# Fitting a nanobody to an acylphosphatase helix

How do you cover an oily patch with charges all around it? This site, on an acylphosphatase from Alphaproteobacteria, is a helix where hydrophobic side chains sit among lysines, with a loop and a strand alongside. A binder has to shield the hydrocarbon from water without stranding those charges. All structures and outcomes here are computed, and none has been measured.

Target: MISDITTFSIEVKGRVQGVGYRAWVEKTAKNFDLVGWVMNCEDKSVRIKISGKKKNIKMFLIECYKGPIFSNVQDVKANETSFKKFKGFEIRF

Starting nanobody: QVQLQESGGGLVQAGGSLRLSCAVSGITEPVGLAYWYRQAPGKQRELVAIILGEFLNYYADSAKGRFTISRDNTKNTVYLQMDNLKPEDTAVYYCNAYLRKTYYWGQGTQVTVSS

Co-folded model of the target and the binder:
Amino acid sequence: MISDITTFSIEVKGRVQGVGYRAWVEKTAKNFDLVGWVMNCEDKSVRIKISGKKKNIKMFLIECYKGPIFSNVQDVKANETSFKKFKGFEIRF
Amino acid sequence: QVQLQESGGGLVQAGGSLRLSCAVSGITEPVGLAYWYRQAPGKQRELVAIILGEFLNYYADSAKGRFTISRDNTKNTVYLQMDNLKPEDTAVYYCNAYLRKTYYWGQGTQVTVSS
Repeated sequence: MISDITTFSIEVKGRVQGVGYRAWVEKTAKNFDLVGWVMNCEDKSVRIKISGKKKNIKMFLIECYKGPIFSNVQDVKANETSFKKFKGFEIRF
Repeated sequence: QVQLQESGGGLVQAGGSLRLSCAVSGITEPVGLAYWYRQAPGKQRELVAIILGEFLNYYADSAKGRFTISRDNTKNTVYLQMDNLKPEDTAVYYCNAYLRKTYYWGQGTQVTVSS
């Protein structure tokens, strides 16, 4: 239950840039005790790399699908990767 | 306009199986995020399972290994396959979907497991 630390790579598509999505992701990740990064991509998607307890990552993914009030998330794709350690959570540019 | 209708409940002997269905109408897009909950007599409603997209299934400990959530996007239907049923699984089962920034609930379907 509590010892499964892992890493997920996440892609979010929809109206997700310019709507406060990255700041919302940072806050949400911290609330779930998750570390990693989020960035806007050239193709208008948002990419996230996240590490922490697998149960918390799953709850975080559900929140990513909901998004902040002005977003319109149309798709979330995620896959588990080999573990990667991060010191905190950062917004990358 | 958006409506959820559960079906597939009933009376079953312990060790048996049931498949619940939750048909979602009033939408043109696939259901991306859906849940099954249950509420036993005298108890609080509890989460049973979650499905998000094609990649995430989550199960409460009481359901893990016995229940499977799935969906059929061509029918806009979410399923809960329940195997090796126990009397403790007796409850009203509700589906719940997140659509257009809003949660929608079905009316529930009764599952009764006799010993």

Numbering runs sequentially along each chain, without an antibody numbering scheme. The target's helix presents Lys58, Leu61, Ile62, Tyr65 and Lys66, and the strand runs from Gln74 to Ala78. Each candidate mutates the running best, initially the starting nanobody, and is compared with it. Mutations are always in the binder.

## Leu52Phe and Tyr98Arg

This pair is predicted to bind much worse. Leu52 in CDR2 lies against the target's Leu61, Ile62 and Tyr65, while Tyr98 in CDR3 covers its Tyr65 and Lys66. The candidate has no reliable placement. Crowding at 52 or charge repulsion at 98 could be responsible.

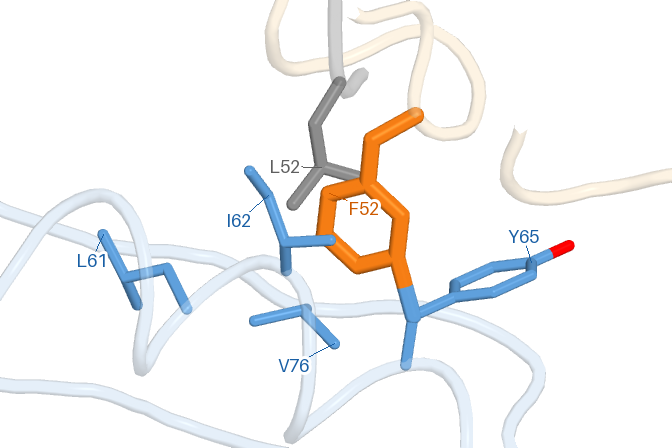
Leu52Phe near target Leu61, Ile62, Tyr65 and Val76, with the old side chain gray, the new one orange and target residues blue. Only one of the repeated predictions is pictured each time, with dashes for its possible hydrogen bonds; some don't hold up in repeat predictions, and the text doesn't count them.

## Ile50Glu

Predicted binding falls sharply. CDR2's Ile50 rests on target Ile62, whereas glutamate forms a salt bridge with target Lys58. Other contacts shift, with binder Leu56 leaving target Leu61. The ion pair apparently cannot repay the disturbed hydrophobic packing.

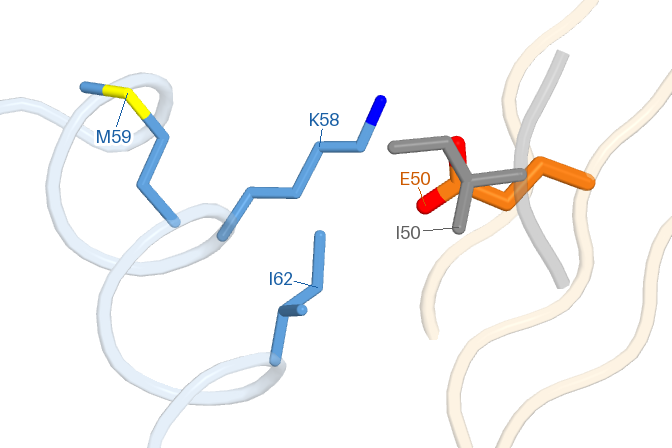
Ile50Glu beside target Lys58, Met59 and Ile62.

## Leu52Asn and Phe55Leu

Together, these are predicted to bind far worse, and no dependable pose emerges. Asparagine brings a polar group to Leu52's oily spot, and leucine replaces a CDR2 ring spanning target Leu61, Val76, Lys77 and Ala78. Their effects cannot be separated.

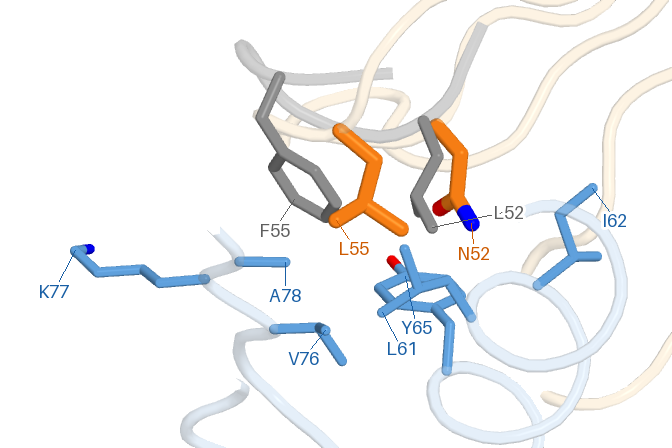
Leu52Asn and Phe55Leu, laid onto the earlier pose, near target Leu61, Ile62, Tyr65 and Val76 to Ala78.

## Leu33Val

Valine is predicted to bind much worse. Leu33 in CDR1 reaches target Ile62, Tyr65 and Lys66, but valine keeps only Tyr65. It is probably too short to fill the space.

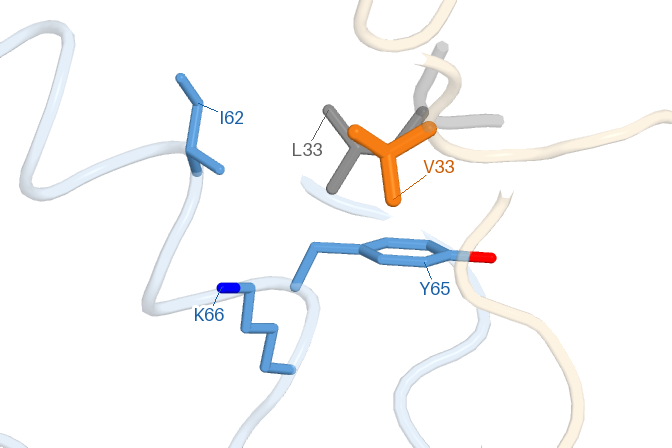
Leu33Val with target Ile62, Tyr65 and Lys66.

## Leu56Ser

The prediction is for far weaker binding, without a clear pose. CDR2's Leu56 leans on target Lys58 and Leu61, and small, polar serine likely leaves their hydrocarbon uncovered.

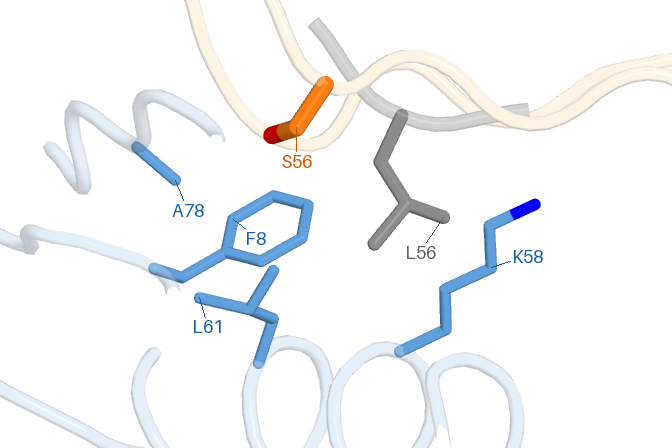
Leu56Ser near target Phe8, Lys58, Leu61 and Ala78.

## Leu56Glu and Tyr98Asp

This candidate is also predicted to bind much worse and cannot be placed reliably. Acids might seem natural partners for target Lys58 and Lys66, but both mutations remove surfaces that cover the helix. Either could be at fault.

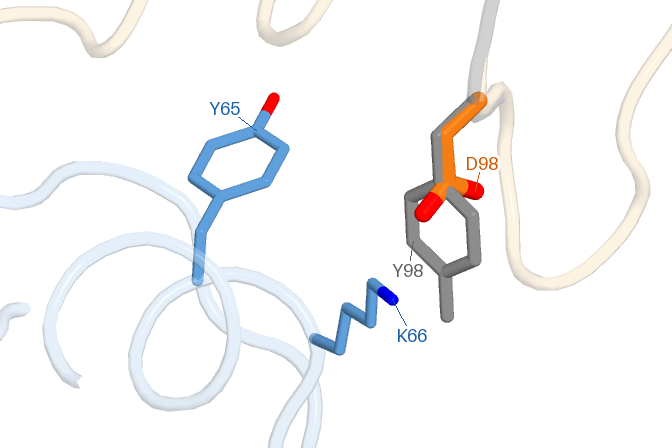
Tyr98Asp, laid onto the earlier pose, near target Tyr65 and Lys66.

## Tyr98Phe

Predicted binding is about the same. Phenylalanine keeps the contacts with target Tyr65 and Lys66, suggesting that the hydroxyl contributes little. The running best retains tyrosine.

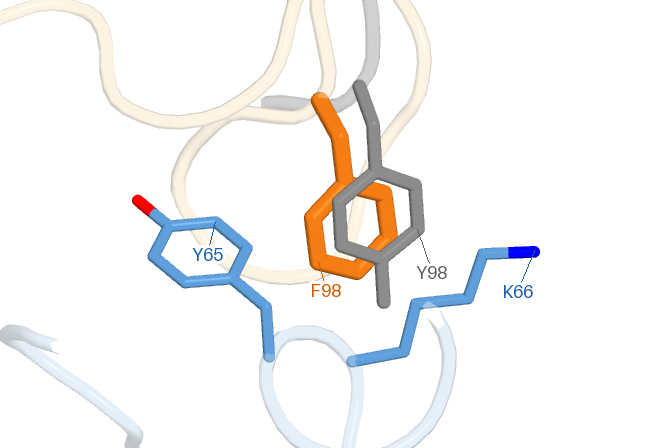
Tyr98Phe against target Tyr65 and Lys66.

## Tyr35Phe

Here the same swap is predicted to bind worse. CDR1's Tyr35 only grazes target Ile62 and Lys66, and phenylalanine makes no lasting contact. Such light contacts do not readily explain the loss.

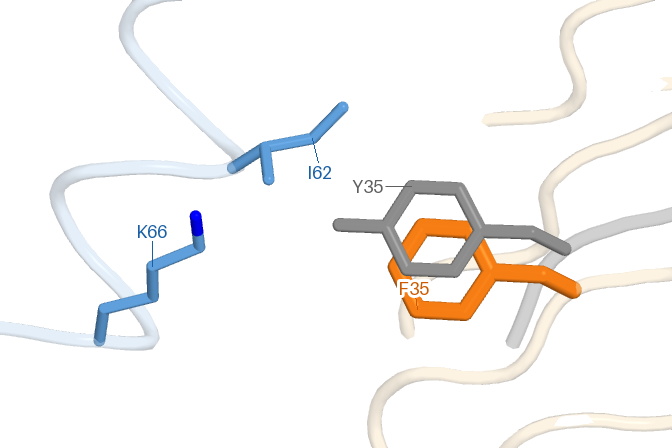
Tyr35Phe near target Ile62 and Lys66.

## Leu33Trp

Tryptophan is predicted to bind far worse, leaving the pose uncertain. Its double ring may be too bulky for leucine's place among target Ile62, Tyr65 and Lys66. With valine also unfavorable, the fit looks tight.

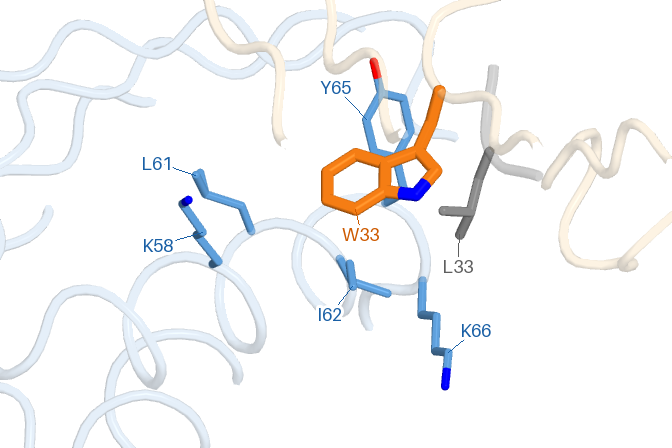
Leu33Trp among target Lys58, Leu61, Ile62, Tyr65 and Lys66.

## Leu56Arg

Predicted binding drops steeply, and no trustworthy pose appears. Arginine replaces leucine's compact hydrophobic contact with target Leu61 and Lys58, and its charge may also repel that lysine.

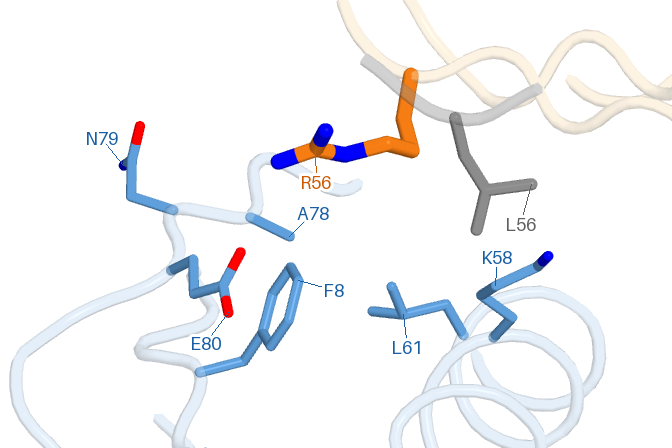
Leu56Arg near target Phe8, Lys58, Leu61 and Ala78 to Glu80.

## Leu56Phe and Tyr103Val

The combination is predicted to bind worse. Phe56 stays on target Lys58 but trades Leu61 for Ile62. In CDR3, Val103 loses tyrosine's hydrogen bond to target Lys66. Either change could account for the decline.

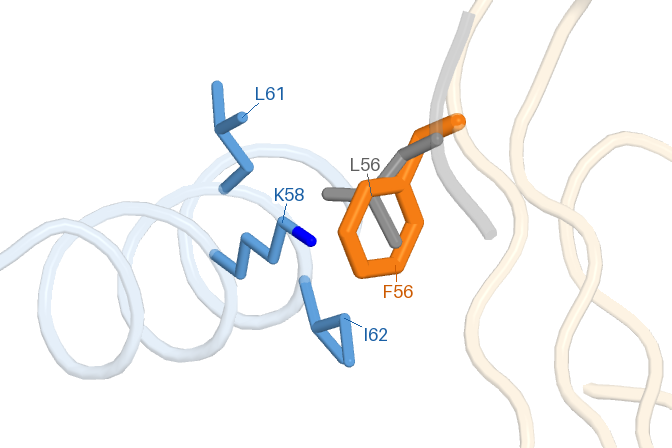
Leu56Phe beside target Lys58, Leu61 and Ile62.

## Phe55Val

This mutation is predicted to bind better and joins the running best. Valine keeps the contact with target Leu61 but gives up Val76, Lys77 and Ala78. The contacts do not explain the gain, though a smaller side chain may let CDR2 settle more comfortably.

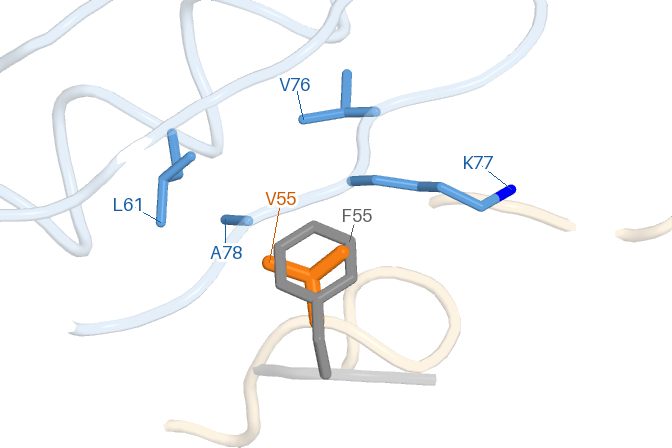
Phe55Val with target Leu61, Val76, Lys77 and Ala78.

## Tyr98Phe, with Val55 in place

Once again, predicted binding is essentially unchanged. Either ring covers target Tyr65 and Lys66, and Tyr98 stays.

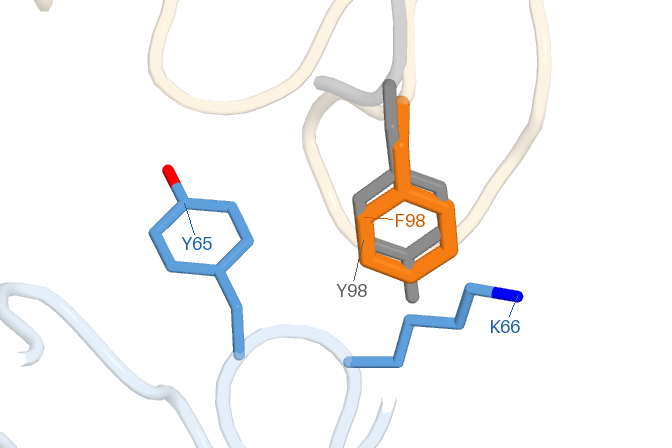
Tyr98Phe alongside target Tyr65 and Lys66.

## Tyr98Ile

Isoleucine is predicted to bind much worse. It touches target Lys66 but loses Tyr65, and a backbone hydrogen bond from binder Lys101 shifts from target Ser71 to Gly67. Hydrophobicity alone seems insufficient without a ring's reach and flat face.

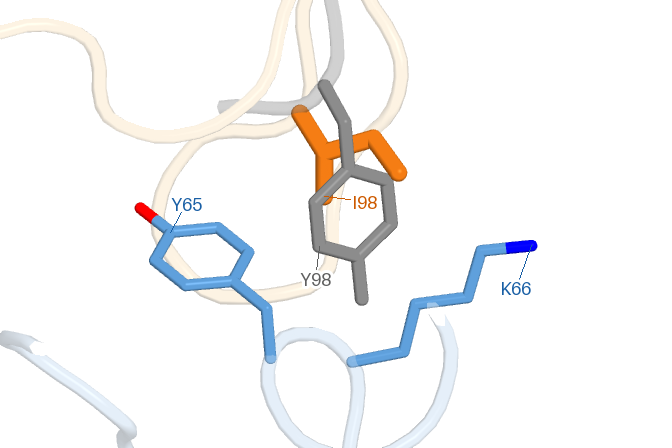
Tyr98Ile near target Tyr65 and Lys66.

## Gly32Lys

The candidate is predicted to bind better and becomes the running best. CDR1's Gly32 only brushes target Tyr65. Lysine lies along that ring, hydrogen-bonds to the backbone of target Gln74 and forms a salt bridge with Asp75. Binder Leu52 loses touch with target Leu61, but the new grip on the strand apparently outweighs that.

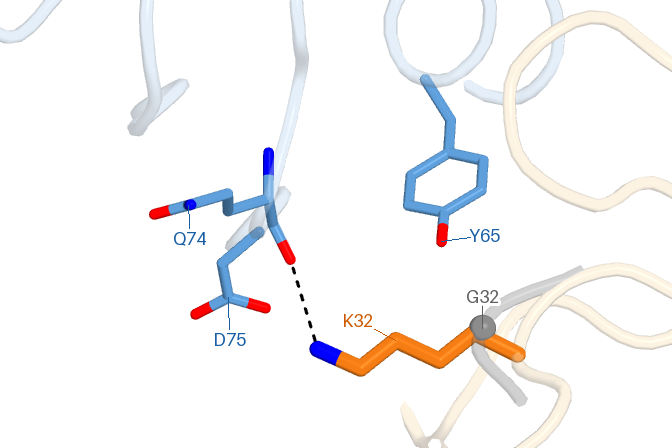
Gly32Lys with target Tyr65, Gln74 and Asp75.

## Leu33Gln

Much weaker binding is predicted, with no convincing pose. Glutamine is close to leucine in size, but its amide probably suits the nonpolar parts of target Ile62, Tyr65 and Lys66 poorly.

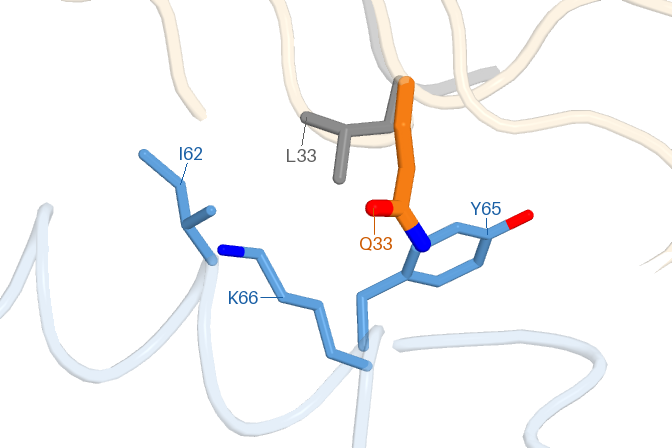
Leu33Gln, laid onto the earlier pose, near target Ile62, Tyr65 and Lys66.

## Tyr98Ala

Alanine is predicted to bind far worse. Its methyl group keeps no steady hold on target Tyr65 or Lys66, further evidence that the ring matters.

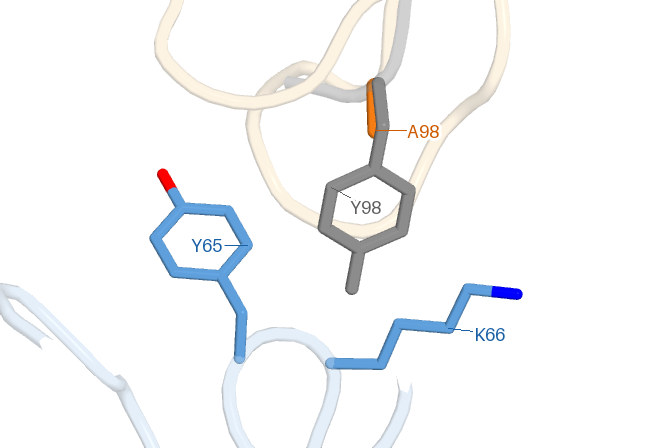
Tyr98Ala near target Tyr65 and Lys66.

## Glu54Asp

Predicted binding hardly moves. Neither acid at this CDR2 position makes a lasting target contact, so shortening it plausibly matters little. Glu54 stays.

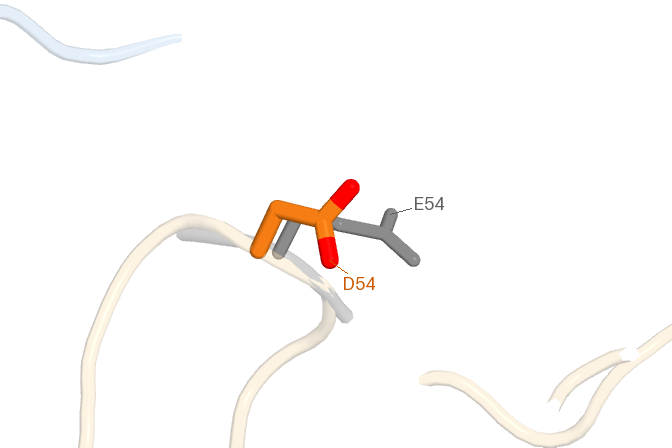
Glu54Asp, with no target residue close enough to draw.

## Pro30Ile and Tyr58Asp

This pair is predicted to bind better and is carried forward. Position 30 in CDR1 makes no steady target contact before or after. In CDR2, Tyr58 lies against target Lys55 and Met59, whereas Asp58 nestles against target Lys58 and forms a salt bridge with it.

Binder Leu52 regains target Leu61 as Leu56 loses it, and Val55 reaches target Lys77. The salt bridge is an appealing explanation, but Ile30 could also reshape CDR1, and neither mutation is tested alone.

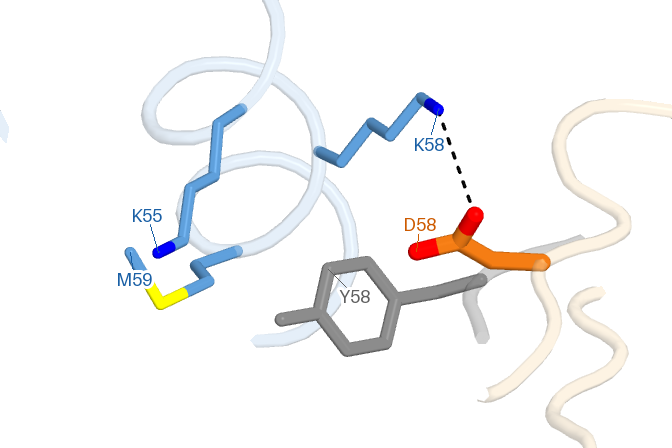
Tyr58Asp with target Lys55, Lys58 and Met59.

## The resulting nanobody

The overall best carries Pro30Ile, Gly32Lys, Phe55Val and Tyr58Asp. It is predicted to bind far better than the start, with a confidently modelled interface.

Final sequence: QVQLQESGGGLVQAGGSLRLSCAVSGITEIVKLAYWYRQAPGKQRELVAIILGEVLNDYADSAKGRFTISRDNTKNTVYLQMDNLKPEDTAVYYCNAYLRKTYYWGQGTQVTVSS

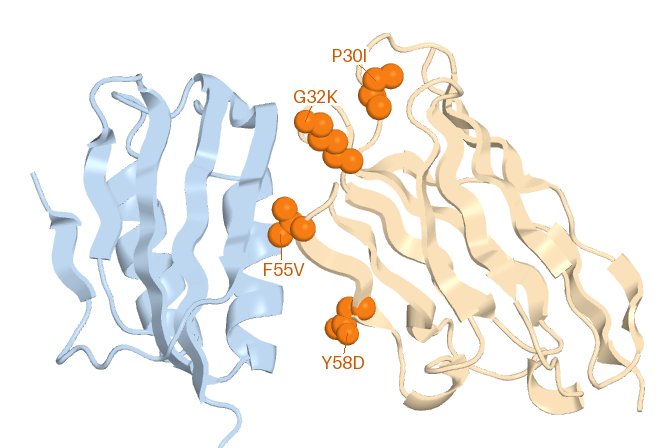
The final complex, with the target pale blue, the binder pale orange and side chains that differ from the start as orange spheres.

## What this target wants

The predictions favor a closely fitted hydrophobic center over target Leu61, Ile62 and Tyr65, supplied by binder Leu33, Ile50, Leu52 and Leu56. Leucine beats smaller, larger and polar replacements at 33, and serine and arginine at 56. The case for Leu52 is less direct, since it changes only in pairs. Position 55 prefers valine to phenylalanine, while 98 needs an aromatic ring against target Tyr65 and Lys66. Tyr35 is worth keeping, hydroxyl included.

Around that center, the predictions favor polar partners. Binder Lys32 reaches target Gln74 and Asp75, and binder Asp58 pairs with target Lys58, though its individual benefit is unproven. Binder Lys101, never mutated, hydrogen-bonds to the backbone of target Lys66, Pro68 and Ser71, and binder Tyr103 to the Lys66 side chain.

The changes to avoid, on these predictions, are shrinking or enlarging Leu33, removing the ring at 98, and putting polar or charged groups into the hydrophobic center, even where a salt bridge can form.